# A Minibinder Against a Colicin D Immunity Domain

The surface this binder covers has two kinds of terrain: a helical face rich in arginine and lysine, and a neighboring stretch of loop and helix that mixes acidic, basic and hydrophobic side chains. It belongs to a bacterial colicin D immunity protein domain-containing protein.

Target sequence: MLKANEKIVLSGDEALEILSELEFILISLHNMGSFYADKPFALEEYRKETTDFIDNFGVTRRLAQVRKIISQHFDDTRGEDDMDDIERHVADLVLWRPPAAK

The 91-residue binder meets this surface mainly with helix 1, with some support from helix 2.

Starting design: SPLAELIRELEVDVEEAKVALAGSRKMLKELQEELAAVEASGGPGAAERAAEIKRQIVATEARIERTKQRIADLKAEVAAVKPLYAIEQNQ

All structures and outcomes here are computed rather than measured, so every verdict on binding is a prediction. Each round modifies the best design so far, and its substitutions carry forward only if the modelled interface improves. Residues belong to the binder unless marked as the target's.

## Along helix 1

Q: What happens when E15Y/E30K replaces two glutamates on helix 1?

A: The design is predicted to bind far worse, with no reliable placement on the target. E15 had a salt bridge to target R67 and a hydrogen bond to target S71, while E30 paired with target R97. Both arginines lose an acidic partner, so either substitution could be responsible.

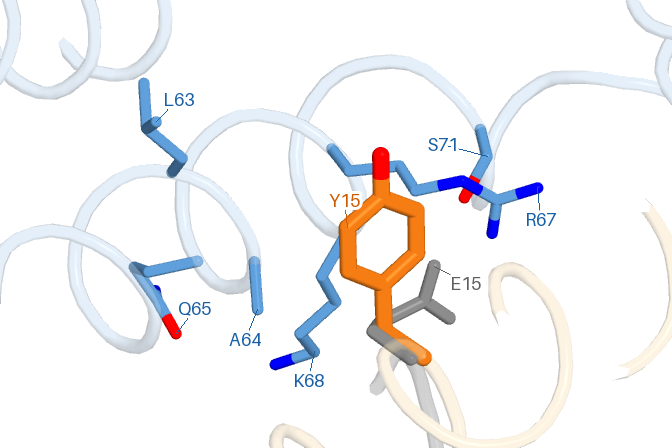
E15Y is laid onto the earlier pose, with the old side chain gray, the new one orange and target residues, including R67, K68 and S71, blue. In every panel, a dashed line is a polar contact in that particular model; the discussion ignores those that don't recur across predictions.

Q: How does the design respond to V12I/G23D?

A: Predicted binding is about the same. I12 touches target R61, as valine did, but loses target Q65. D23 gains a salt bridge to target R97 where glycine had no steady contact. Gains and losses may cancel, and neither substitution is kept.

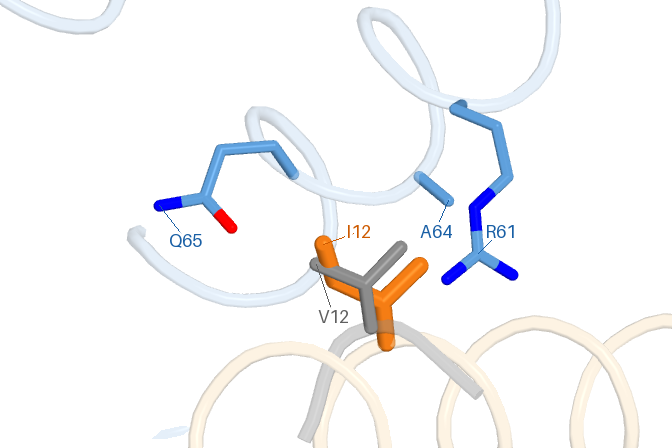
V12I is shown with target R61, A64 and Q65.

Q: What does A22K do in the middle of the helix?

A: The modelled interface deteriorates sharply. Alanine only grazed target V90, and the lysine variant has no dependable pose. A long, charged side chain may not fit here.

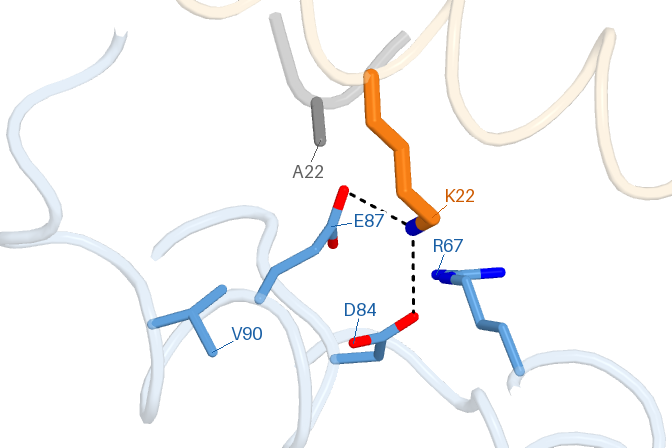
A22K appears beside target R67, D84, E87 and V90.

Q: And R8N, near the start of the helix?

A: The modelled interface improves, and R8N is kept. Arginine hardly met target E17 and Q65, whereas asparagine hydrogen-bonds to target Q65 and K68. A short, neutral amide plausibly suits this basic neighborhood better than another positive charge.

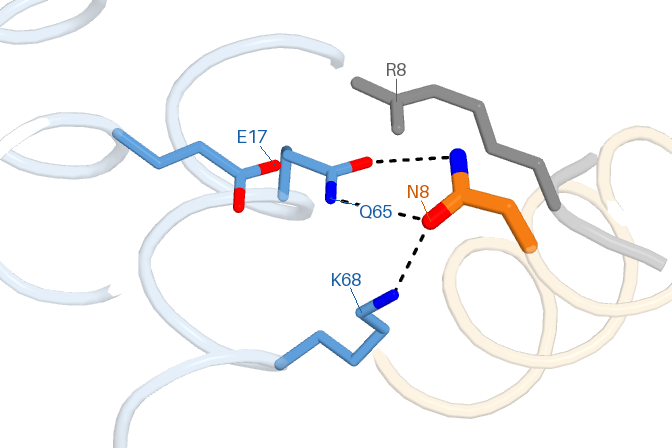
R8N is shown with target E17, Q65 and K68.

Q: What follows when E11L/E15A makes two acidic positions nonpolar?

A: Predicted binding is far worse, and the pose becomes uncertain. E11 had paired with target K68, and E15 with target R67 and S71. Neither new side chain can make those polar bonds, though their separate effects are unknown.

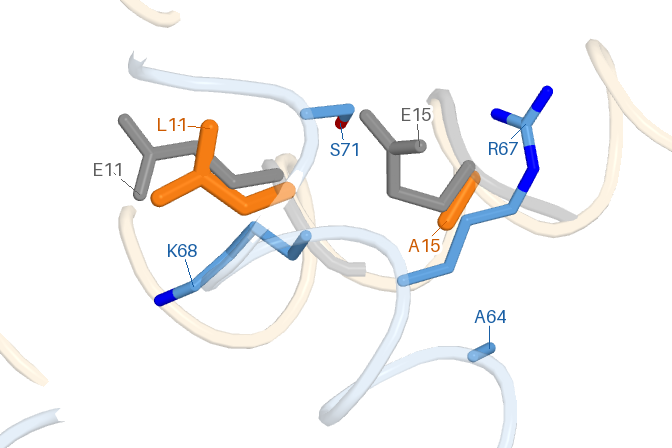
E11L/E15A is laid onto the earlier pose near target A64, R67, K68 and S71.

## Beside the target's loops

Q: Where does A22S/M27Y leave the design?

A: The modelled interface holds level, so both substitutions are set aside. Serine, like alanine, only brushes target V90. Y27 rests against target R97, which methionine scarcely reached, and salt bridges appear elsewhere. The contacts do not explain the lack of gain.

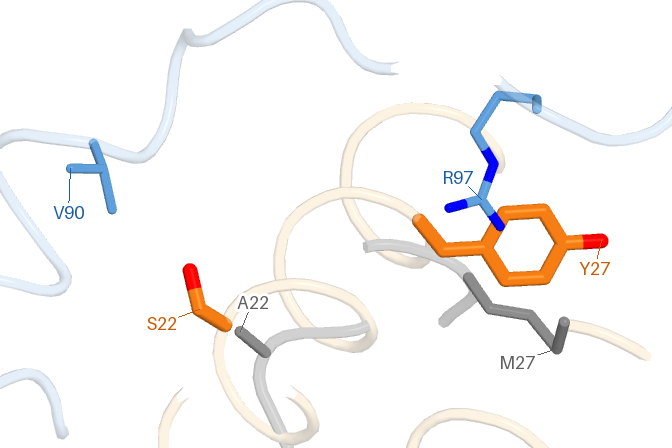
A22S/M27Y appears with target V90 and R97.

Q: What if the tyrosine has a different companion, in K26I/M27Y?

A: This design is predicted to bind better and becomes the best so far. K26 had hydrogen-bonded to the backbone of target A91 and L93; I26 instead nestles against target A91 and L95. Y27 again meets target R97. Since tyrosine brought no gain alongside A22S, the hydrophobic contact may matter, but the pair shares the credit.

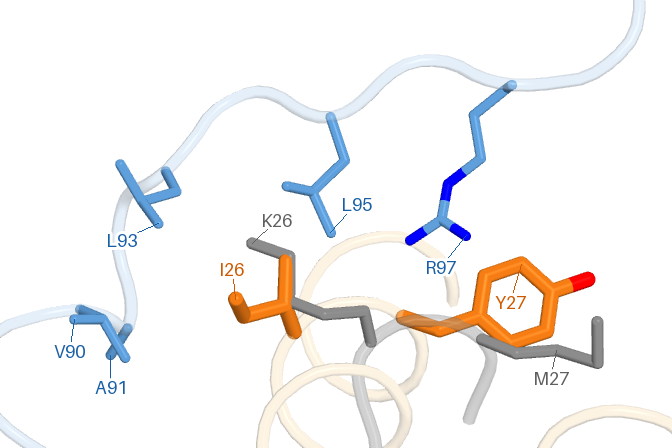
K26I/M27Y is shown among target V90, A91, L93, L95 and R97.

Q: How does R25Q/Y27E fare?

A: The modelled interface deteriorates greatly. R25 had formed salt bridges to target D82 and E87 and lain against target M83, and glutamine keeps none of this. E27 scarcely reaches target R97 despite its complementary charge. Both losses probably loosen this end of the helix.

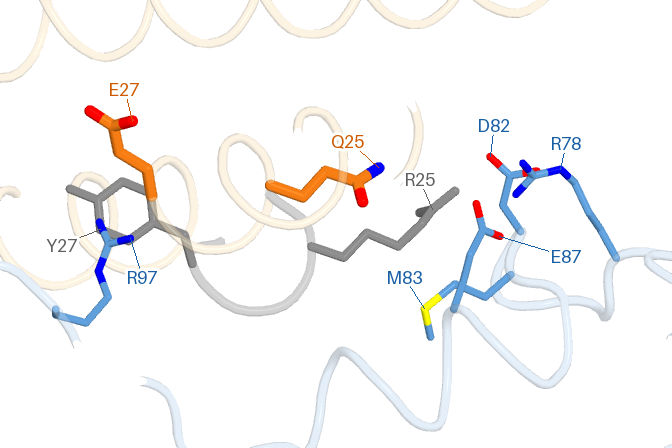
R25Q/Y27E is drawn with target R78, D82, M83, E87 and R97.

## The target's basic helix

Q: What is the effect of V12R/E16Q?

A: The variant is predicted to bind worse. V12 had fitted against target R61, A64 and Q65, and E16 had a salt bridge to target R61. Neither replacement holds a steady contact, perhaps because the pair shifts the charge toward positive opposite a basic surface.

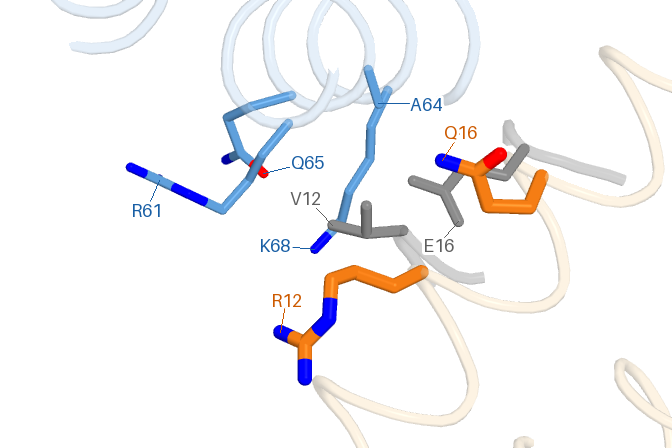
V12R/E16Q appears with target R61, A64, Q65 and K68.

Q: What about N8T/D13L on the same stretch?

A: The modelled interface deteriorates. Threonine loses the hydrogen bond from N8 to target K68, and leucine loses the salt bridge from D13 to target R61. Threonine may be too short, and leucine has no charge to offer.

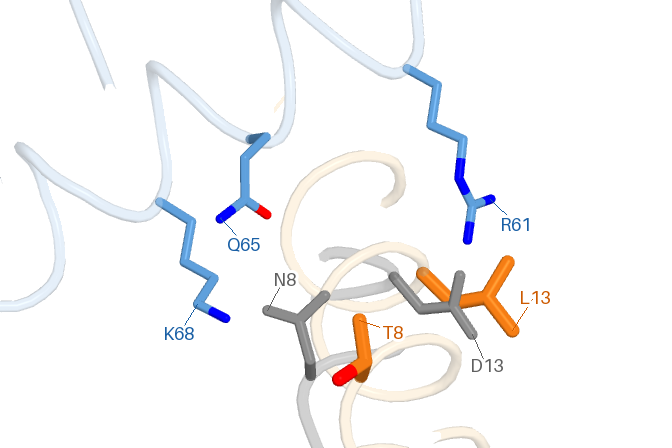
N8T/D13L is shown beside target R61, Q65 and K68.

Q: What comes of two neutral polar side chains, E15N/A22S?

A: Predicted binding improves, and both carry forward. N15 gives up the salt bridge to target R67 but hydrogen-bonds to target R67 and S71. S22 skims target V90, as alanine did, and also target E87. Position 15 evidently can do without a charge, although neither substitution is tested alone.

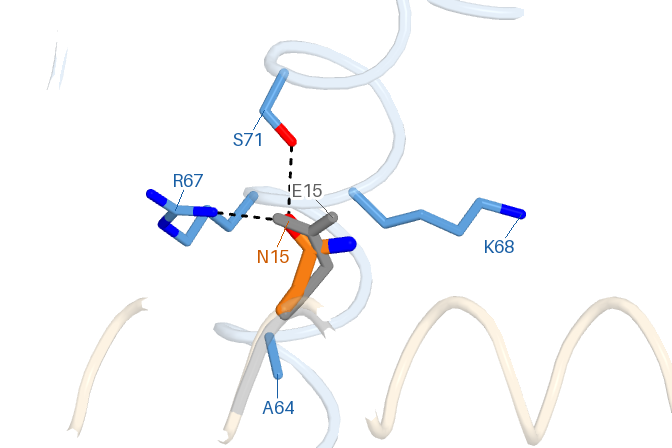
E15N is drawn with target A64, R67, K68 and S71.

## Across both binder helices

Q: How does R25E/K75R, with one substitution on each helix, turn out?

A: It is predicted to bind far worse. E25 loses arginine's salt bridges to target D82 and E87 and puts a negative charge near the latter. R75 preserves lysine's pairing with target D76, so the charge reversal is the likelier cause.

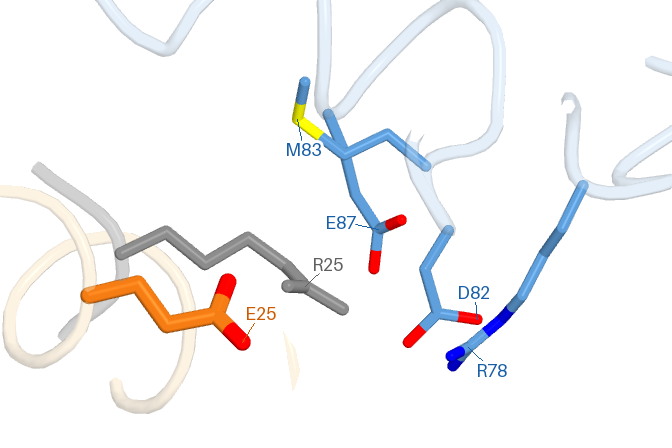
R25E appears with target R78, D82, M83 and E87.

Q: What happens when N8Y/N15L replaces two asparagines?

A: The modelled interface deteriorates severely, leaving no trustworthy pose. N8 had hydrogen-bonded to target Q65 and K68, and N15 to target R67 and S71. Tyrosine, alanine and leucine at 15 have all accompanied large setbacks, suggesting a need for a compact polar group, though each came with another substitution.

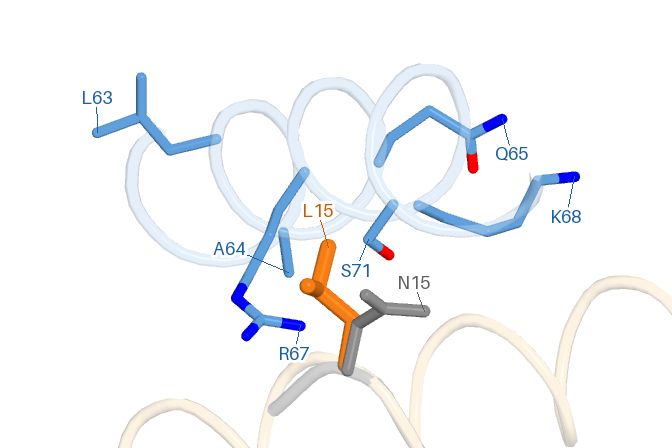
N15L is laid onto the earlier pose near target A64, R67, K68 and S71.

Q: And with the pairing N8Y/Y27D?

A: Predicted binding is worse. Y8 leans on target Q65 and K68 and shifts its hydrogen bonding to target E17. D27 loses tyrosine's contact with target R97, and I26 slips from target A91 and L95. The milder decline hints that N15L contributed to the previous result.

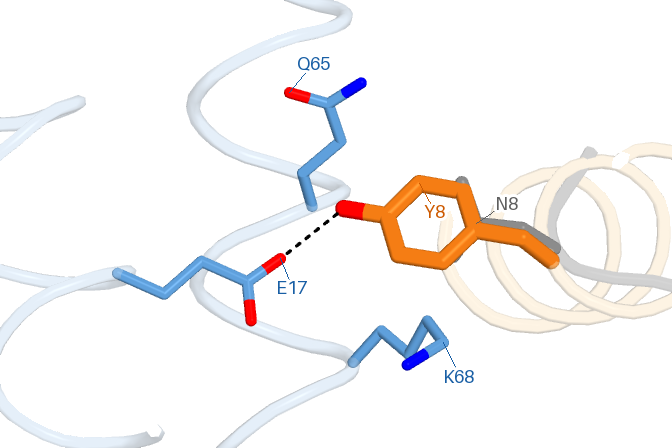
N8Y is shown with target E17, Q65 and K68.

Q: What does the larger side chain of V12W bring?

A: The modelled interface deteriorates. Tryptophan keeps valine's contacts with target R61, A64 and Q65 and adds target K68, but N8 loses its hydrogen bonds. The ring seems to gain ground at its neighbor's expense.

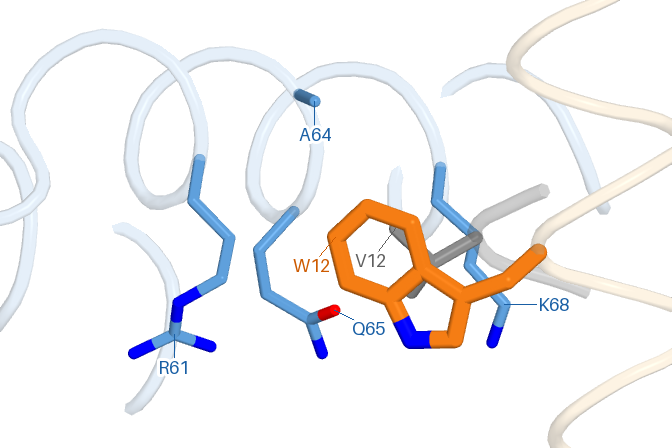
V12W appears among target R61, A64, Q65 and K68.

Q: How does E9R/K68Y, on binder helices 1 and 2, compare?

A: This variant is predicted to bind worse. R9 retains the backbone hydrogen bond to target R61 but loses glutamate's salt bridge. Y68 trades lysine's salt bridge with target D82 for hydrogen bonds to target R78 and D82. These apparently fail to make up for the lost charge pairs.

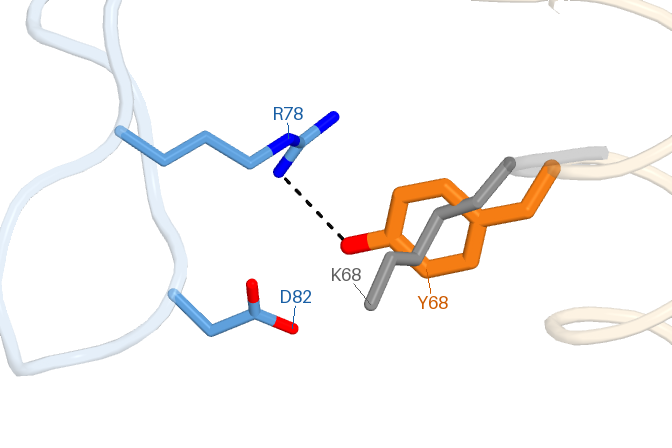
Binder K68Y is drawn with target R78 and D82.

Q: What results from E30N/I71T?

A: The modelled interface deteriorates. N30 still meets target R97, but through a hydrogen bond in place of a salt bridge, and Y27 loses its contact there. On helix 2, T71 gives up isoleucine's faint touch on target R78. A poorer hold on target R97 is one plausible cause.

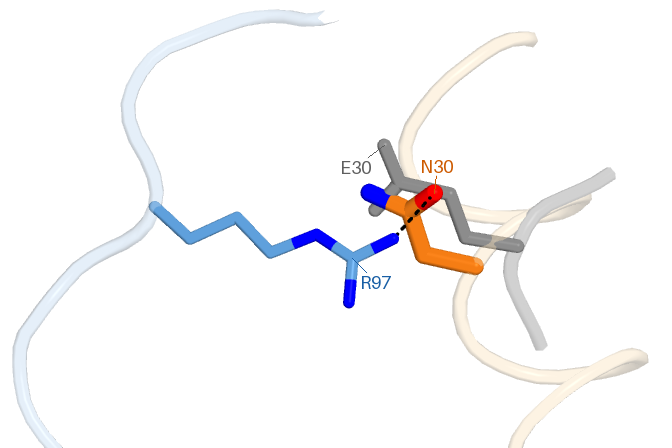
E30N is shown beside target R97.

Q: What does K68E alone do on binder helix 2?

A: Predicted binding becomes far worse. Lysine had paired with target D82 and rested on target R78; glutamate engages neither. R25 also loses target D82 and M83, suggesting that the new negative charge repels the acidic loop.

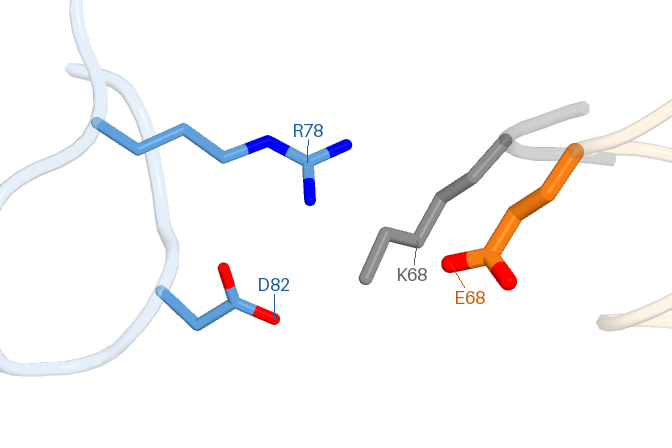
Binder K68E appears with target R78 and D82.

Q: How does E16L/P83A affect the design?

A: The modelled interface is rated about the same, and the pair is not kept. L16 stays against target A64 but loses glutamate's salt bridge to target R61, which E9 and D13 may cover. Position 83, on helix 2, has no steady contact either way.

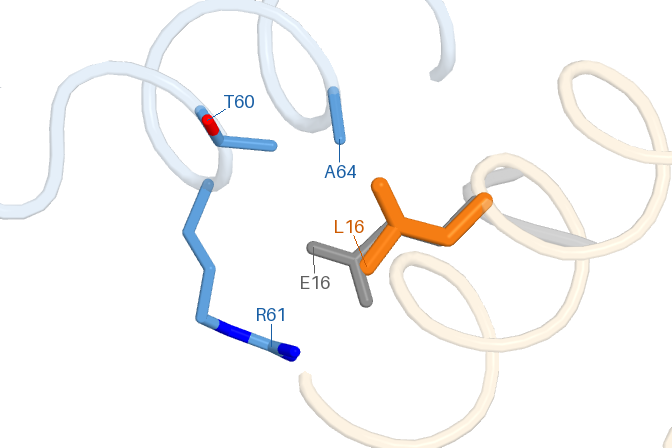
E16L is shown with target T60, R61 and A64.

## The whole interface

The best design overall carries R8N/E15N/A22S/K26I/M27Y. It is predicted to bind far better than the start, with a confidently modelled interface.

Final design: SPLAELINELEVDVNEAKVALSGSRIYLKELQEELAAVEASGGPGAAERAAEIKRQIVATEARIERTKQRIADLKAEVAAVKPLYAIEQNQ

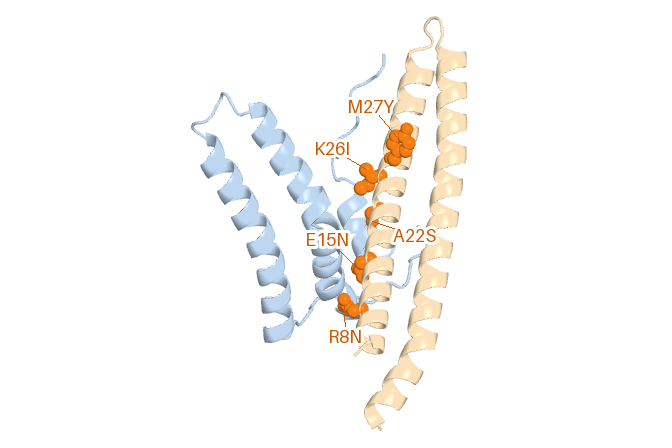
The final complex shows the target in pale blue and the binder in pale orange, with side chains that differ from the start as orange spheres.

Along the target's basic helix, the predictions favor compact hydrogen-bonding groups: N8 for target Q65 and K68, and N15 for target R67 and S71. They also favor a modest hydrophobic residue at 12 and acids at 9, 11 and 13, while the acid at 16 looks more dispensable.

Around the loops, they favor positive charge from R25 and binder K68 facing target D82, and hydrophobic I26 against target A91 and L95. Aromatic Y27 and acidic E30 together suit target R97.

Many of these preferences rest on paired substitutions. With that caution, the predictions argue against acids at 25, 27 or 68, large side chains at 8, 12 or 22, nonpolar or aromatic residues at 15, and added positive charge opposite the target's basic helix.